Interviewer: This site on peptide deformylase combines a greasy pocket, exposed backbone and many charged side chains. How does a minibinder suit all of them at once? These are the sequences.

Target: MILPIYVYGQPVLRKVAEDITPEYPNLKELIANMFETMVHADGVGLAAPQIGLPIRVVTITLDPLSEDYPEFKDFNKAYINPHIIEVGGEEVSMEEGCLSLPGIHESVKRGNKIRVKYMDENFVEHDEVVEGYLARVMQHEFDHLDGKMFIDHLSPLRKQMIRGKLNTMLKGKARSSYKMKQVK

Starting binder: MALPLIFFIFRVAGKFRVYRRLRRLRREARSSSSRRGRAELALEILAILSEALDSPEFQEEVKERNLDLEGARRHVERKREEVKKAERQ

Here is the predicted structure of the unmutated complex.
Amino acid sequence: MILPIYVYGQPVLRKVAEDITPEYPNLKELIANMFETMVHADGVGLAAPQIGLPIRVVTITLDPLSEDYPEFKDFNKAYINPHIIEVGGEEVSMEEGCLSLPGIHESVKRGNKIRVKYMDENFVEHDEVVEGYLARVMQHEFDHLDGKMFIDHLSPLRKQMIRGKLNTMLKGKARSSYKMKQVK
Amino acid sequence: MALPLIFFIFRVAGKFRVYRRLRRLRREARSSSSRRGRAELALEILAILSEALDSPEFQEEVKERNLDLEGARRHVERKREEVKKAERQ
Repeated sequence: MILPIYVYGQPVLRKVAEDITPEYPNLKELIANMFETMVHADGVGLAAPQIGLPIRVVTITLDPLSEDYPEFKDFNKAYINPHIIEVGGEEVSMEEGCLSLPGIHESVKRGNKIRVKYMDENFVEHDEVVEGYLARVMQHEFDHLDGKMFIDHLSPLRKQMIRGKLNTMLKGKARSSYKMKQVK
Repeated sequence: MALPLIFFIFRVAGKFRVYRRLRRLRREARSSSSRRGRAELALEILAILSEALDSPEFQEEVKERNLDLEGARRHVERKREEVKKAERQ
């Protein structure tokens, strides 16, 4: 099932998401719906707050990049209760966009190496060092679980330049090719 | 997180004749037997994208899809500068 994506200005996007337990009902169905929603919206990552659930669940697909990056073929993973333990490596500026902020793309500086702890969809624990583009996507998505969005990293000048687009979203006028939960 | 903006711009190009040229250049850039340097191919691809982004018909399609036209222009320009800087090293 394709779910509506919550737009910038929705209160859930600023909440700190909660961990879940194996007793969380219908988690496998939720993950499947998040993957379908993400792929339909041309996303590489989706966080549960973006579909209205303040819980620590993220889906990532890198398969859409596999024509240029064969190592990403069939990469489709869910991350439960993820936490970044350490950010390191080289600081890299990279263009980001968010499905909850359609029509905005900005360069964001982030470290390119992280240590992350998470559970897979079967609640098996993982502790991994991740580098490169996956580390970029993880940092973007896990920010959502802390009520943060990529625009929070922008300079005051860049924030000013996008204010008109942000105000349009706050008025419930966001435009996209995918189903949205508009503000109001 | 959305797909990188450049991927959406390539999809827009798919409606236009420029796409066949872009596709050929991208294939050559991946080839280990390329006769041209990777920097030269990258600059040619970016120059074609820059020209397309100035075309009214291409701009209309970018806007219809609610893609960030100015963000695309900034991205292409930054990439062109990065490639040129790397060549001077």

Designer: It needs nonpolar surface where water can be displaced, and partners for the polar groups it buries. Here the binder's N-terminus hydrogen-bonds to target backbone, while its helices meet the surrounding surface. Every structure and binding effect we discuss is a computer prediction, with nothing measured.

Interviewer: The first trial changes the binder by L3→F + R26→W. What do those residues touch?

Designer: L3, in the N-terminal loop, shares a backbone hydrogen bond with target D42 and rests against D42, V44, P64 and L65. R26, in helix 2, forms a salt bridge with target D68. The variant scores far below the baseline, the best design so far, and has no reliable pose. Crowding or the lost charge could be responsible.

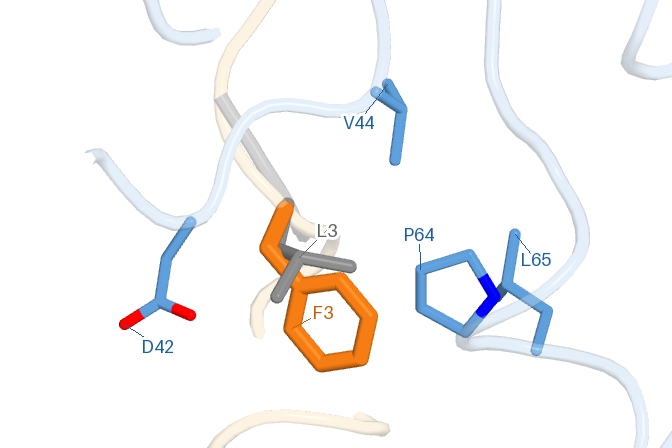
L3→F beside target D42, V44, P64 and L65, with the old side chain gray, the new one orange and target residues blue. Throughout, dashed lines are the polar contacts of just the one model drawn; the text goes by what most predictions agree on, which may be fewer bonds.

Interviewer: What about R11→E + R74→A?

Designer: R11, in helix 1, pairs with target D42. R74, in helix 5, bonds to the backbone of target H105 and pairs with E106, though it lies near the like-charged R158. These changes are predicted to be very harmful, and the pose becomes uncertain. Both salt bridges lose their positive partner, and the new glutamate may repel D42.

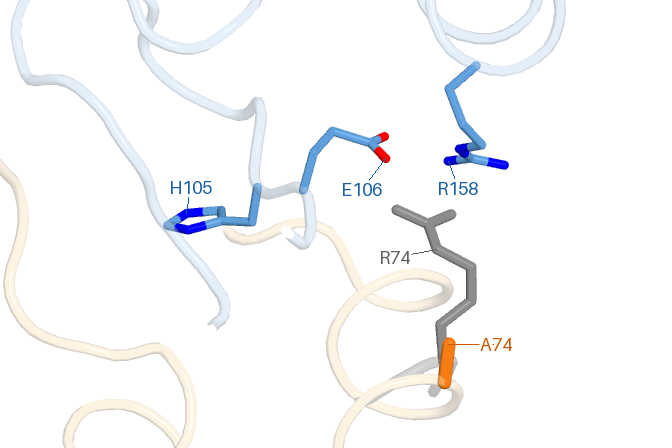
R74→A with target H105, E106 and R158.

Interviewer: And A2→L + P4→N, in the N-terminal loop?

Designer: A2 lies against target G97, bonded backbone to backbone, while P4 only grazes target E95 and Y133. The pair is expected to reduce affinity greatly, and no dependable pose emerges. Leucine may be too bulky, or losing proline may loosen the loop.

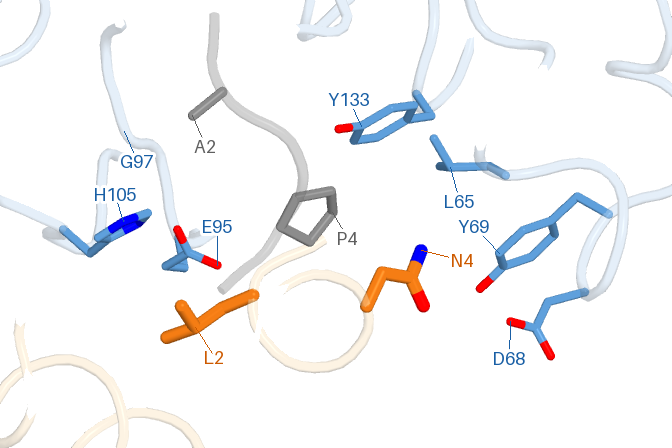
A2→L + P4→N laid onto the baseline pose, with target residues including E95, G97 and Y133.

Interviewer: How does A2→N + R74→E fare?

Designer: It alters the contact with target G97 and reverses the charge facing target E106. It scores far below the baseline, without a trustworthy pose. Glutamate might suit the nearby R158, but it would repel E106, and asparagine may crowd G97.

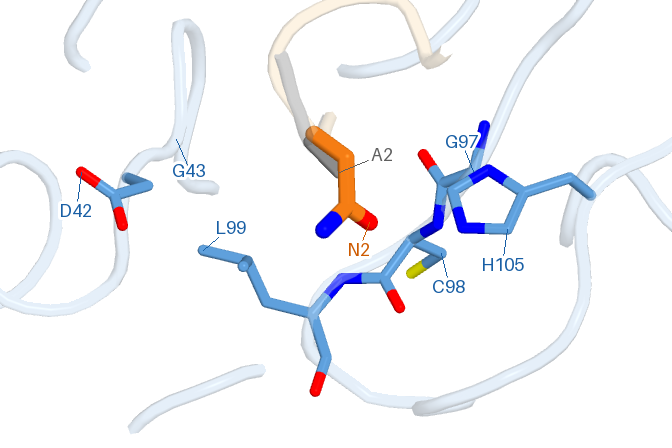
A2→N near target G97, C98 and L99.

Interviewer: Then A2→L + F8→Y?

Designer: A2 is the residue against target G97, and F8, in helix 1, leans on target D42. The combination is predicted to be very harmful, again leaving the placement unclear. Every enlargement of A2 goes this way, which suggests little room there, although each comes with another change.

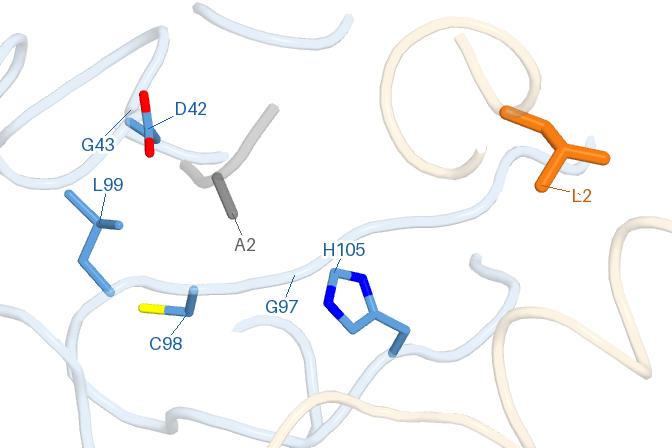
A2→L laid onto the baseline pose, near target G97, C98 and L99.

Interviewer: In helix 2, what happens with A29→R + R30→V?

Designer: A29 has no steady contact, and R30 forms a salt bridge with target D68. This trial scores above the baseline and replaces it. V30 nestles against target D68 and P70, while R29 just brushes D68 and Y69. Binder F7 also gains contact with D68, though L3 loses its packing on target D42, V44 and P64. A compact nonpolar group may suit the proline ring, with R29 preserving positive charge nearby, but neither change is isolated.

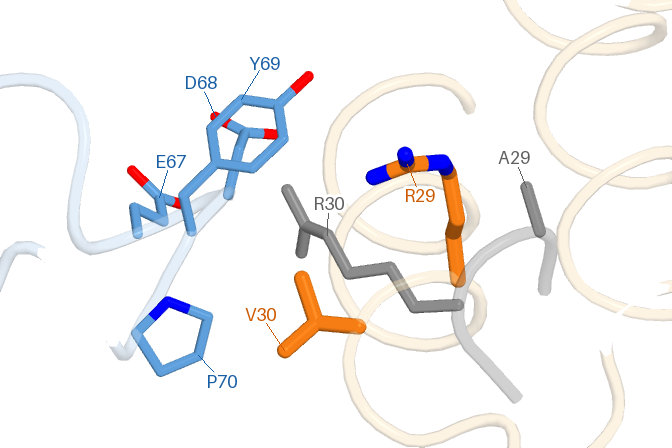
A29→R + R30→V with target E67, D68, Y69 and P70.

Interviewer: And H75→A + R78→M in helix 5?

Designer: H75 touches and hydrogen-bonds to target E95, and R78 hydrogen-bonds to target S107. The pair is expected to enhance affinity, so both join the baseline. A75 hardly reaches E95, while M78 settles on target M94 and S107. Nonpolar packing between methionines may be worth more than exposed hydrogen bonds, which compete with water, though the credit belongs to the pair.

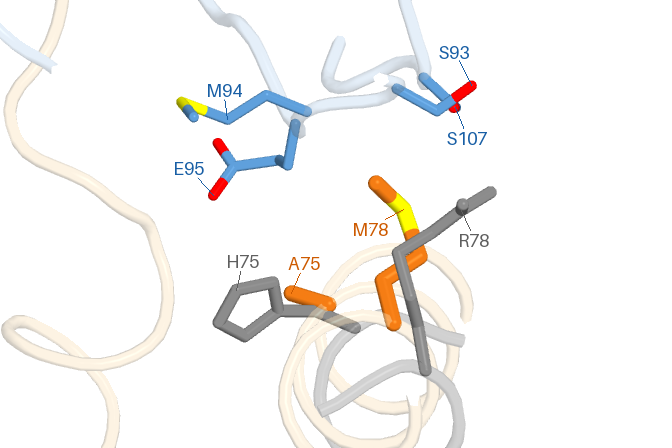
H75→A + R78→M with target S93, M94, E95 and S107.

Interviewer: What does F16→S do on its own?

Designer: F16 sits in a binder loop with no lasting target contact. The change is predicted to be helpful and is carried forward. Serine makes no steady contact either, but elsewhere binder L5 packs against target E95, K63's backbone bonds to target R175, and binder R65 pairs with target D42. The effect seems indirect, perhaps through the loop's shape, and local contacts don't explain it.

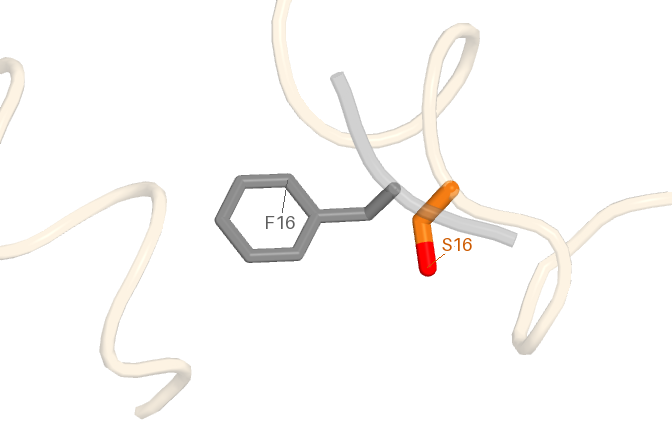
F16→S with the old binder laid onto the new pose and no target residue close enough to draw.

Interviewer: How about R11→K?

Designer: R11 supplies a salt bridge to target D42. With lysine, the design scores below the baseline. The bridge persists, so charge alone appears insufficient. Arginine's flat guanidinium group may offer the carboxylate better hydrogen-bond geometry.

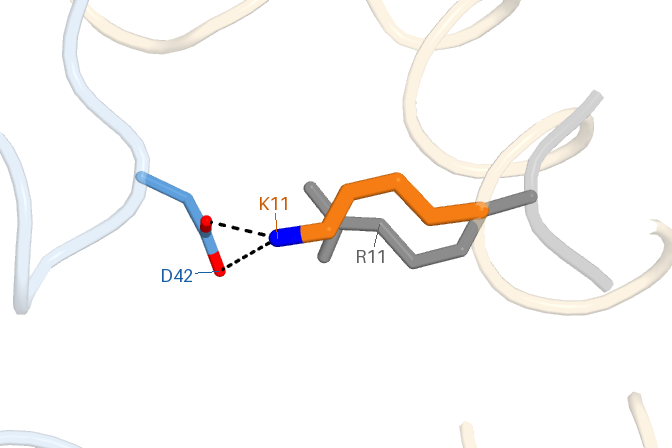
R11→K with target D42.

Interviewer: And F8→H + N66→H?

Designer: F8 rests on target D42. N66, in a loop, shares a backbone bond with target G103, and both touches R175 and bonds to its backbone. Together the changes are expected to reduce affinity. H8 still meets D42, and H66 lies against target R175 and S176, but position 66's hydrogen bonds vanish. So do the links from binder K63 to R175 and binder R65 to D42. Asparagine may hold this stretch in register.

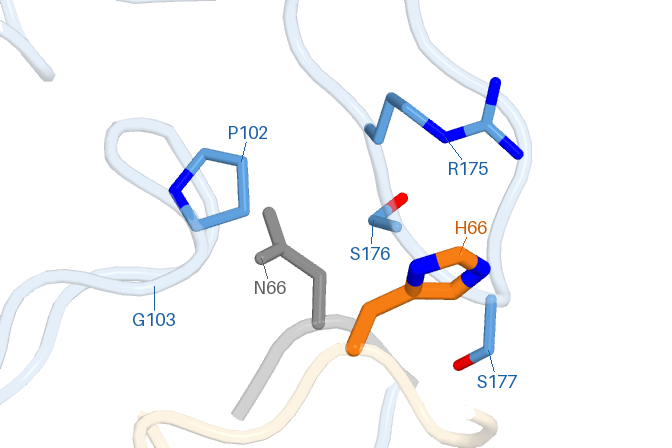
N66→H near target G103, R175 and S176.

Interviewer: What about F8→H alone?

Designer: This isolates the phenylalanine against target D42, and the change is predicted to be harmful. Histidine keeps that contact, but binder N66 loses its backbone bond to target G103. The larger, less polar ring may help seat the binder. The previous loss therefore can't simply be blamed on N66→H.

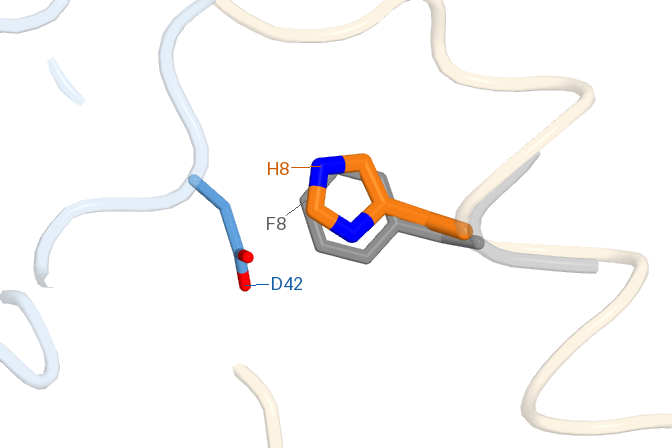
F8→H with target D42.

Interviewer: Now S55→D + N66→H?

Designer: S55, in a loop, has no steady target contact, while N66 bonds to target G103 and R175. The variant scores far below the baseline. D55 stays clear of the target, and H66 again touches R175 and S176 without the hydrogen bonds. The K63 and R65 links go too. That recurring pattern implicates histidine, but the contacts don't explain why this drop is larger.

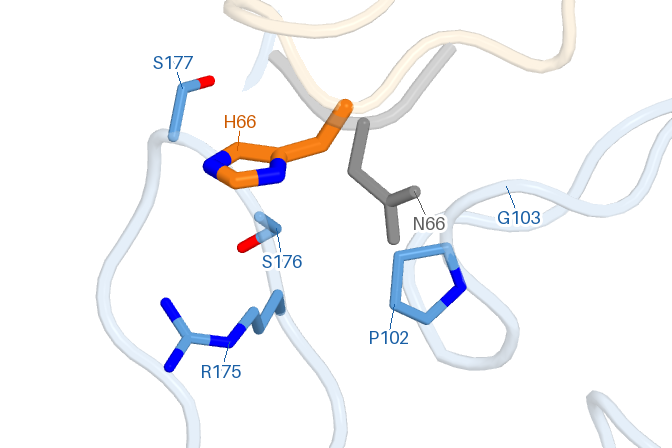
N66→H in the variant carrying S55→D, near target G103, R175 and S176.

Interviewer: What comes of M1→Q + F7→Y?

Designer: M1 fills a pocket of target V44, E96, V137 and H140, with its backbone bonded to V44, G45 and E141. F7, in helix 1, covers target L65, D68 and Y69. A large reduction in affinity is expected. Q1 keeps the backbone bonds and adds a hydrogen bond to H140, but loses V137. Y7 bonds to D68 but loses Y69. The new polar bonds probably fail to repay the lost packing and the cost of shedding water.

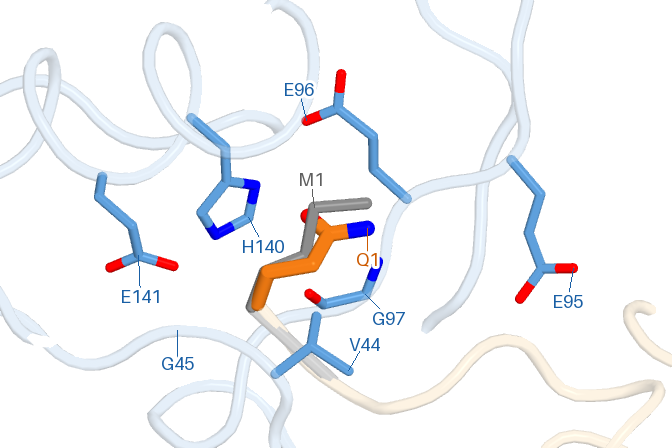
M1→Q with target residues including V44, G45, E96, H140 and E141.

Interviewer: And R29→F + R74→V?

Designer: R29 only skims target D68, whereas R74 engages target H105 and E106. This scores far below the baseline. Neither new residue holds a contact, and the pose shifts: binder L5 leaves target E95 and H105, while binder Y19 meets target E67. R74 looks like an anchor, since every replacement accompanies a large loss, although none is tried alone.

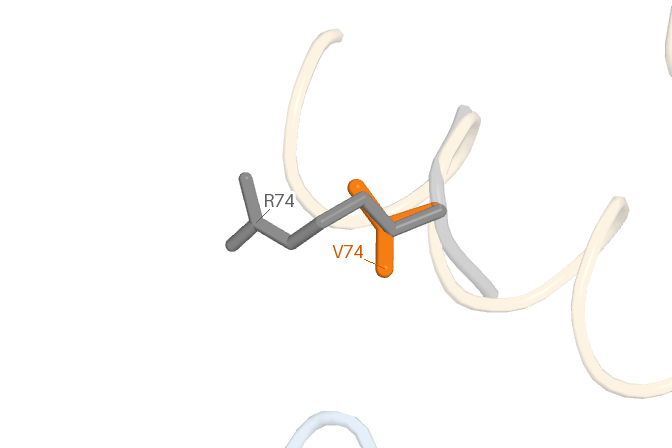
R74→V with the old binder laid onto the new pose and no target residue close enough to draw.

Interviewer: What about M1→F + V30→H?

Designer: M1 occupies the pocket by target V44 and V137, and V30 touches target D68 and P70. The trial is predicted to be very harmful. F1 retains methionine's contacts and adds target R136, H30 keeps only P70, and binder N66 loses its bond to target G103. A rigid ring may fit the pocket less well than flexible methionine, or histidine may spoil the helix 2 contact.

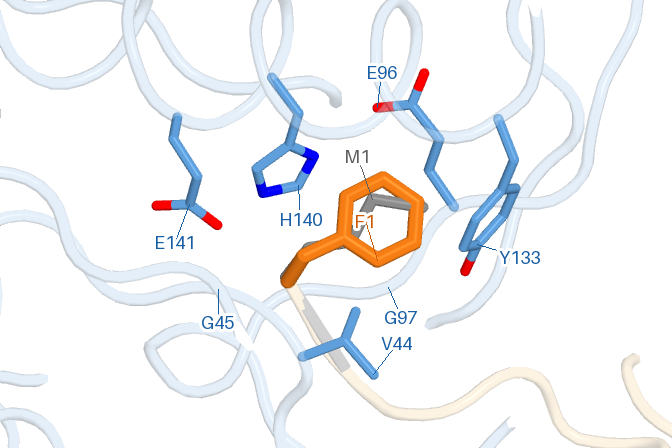
M1→F with target residues including V44, E96, Y133, H140 and E141.

Interviewer: Which design is best overall?

Designer: The one carrying F16→S + A29→R + R30→V + H75→A + R78→M. It scores far above the start, and its interface is predicted with confidence.

Its sequence: MALPLIFFIFRVAGKSRVYRRLRRLRRERVSSSSRRGRAELALEILAILSEALDSPEFQEEVKERNLDLEGARRAVEMKREEVKKAERQ

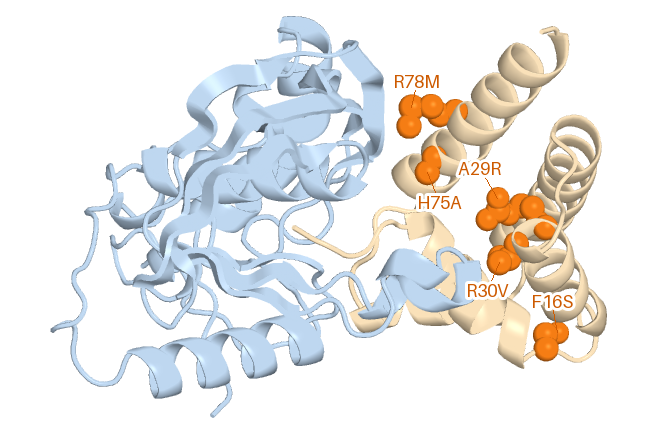
The whole final complex, with the target pale blue, the binder pale orange and side chains that differ from the start as orange spheres.

Interviewer: So what does this target want from a binder?

Designer: The predictions favor an N-terminus bonded along target backbone at D42, V44, G45 and G97, with flexible, nonpolar M1 in the pocket and small A2 beside it. They favor phenylalanines at binder positions 7 and 8, and arginines at 11, 26 and 74 facing the acidic patches. N66 supplies hydrogen bonds to target backbone, and nonpolar V30 and M78 suit target P70 and M94. Away from the interface, serine is preferred to phenylalanine at binder position 16.

They argue against enlarging the first few residues, removing those arginines, or trading packing for extra polar bonds. Most of that evidence comes from paired changes, so the firmest individual warnings are against lysine at 11 and histidine at 8.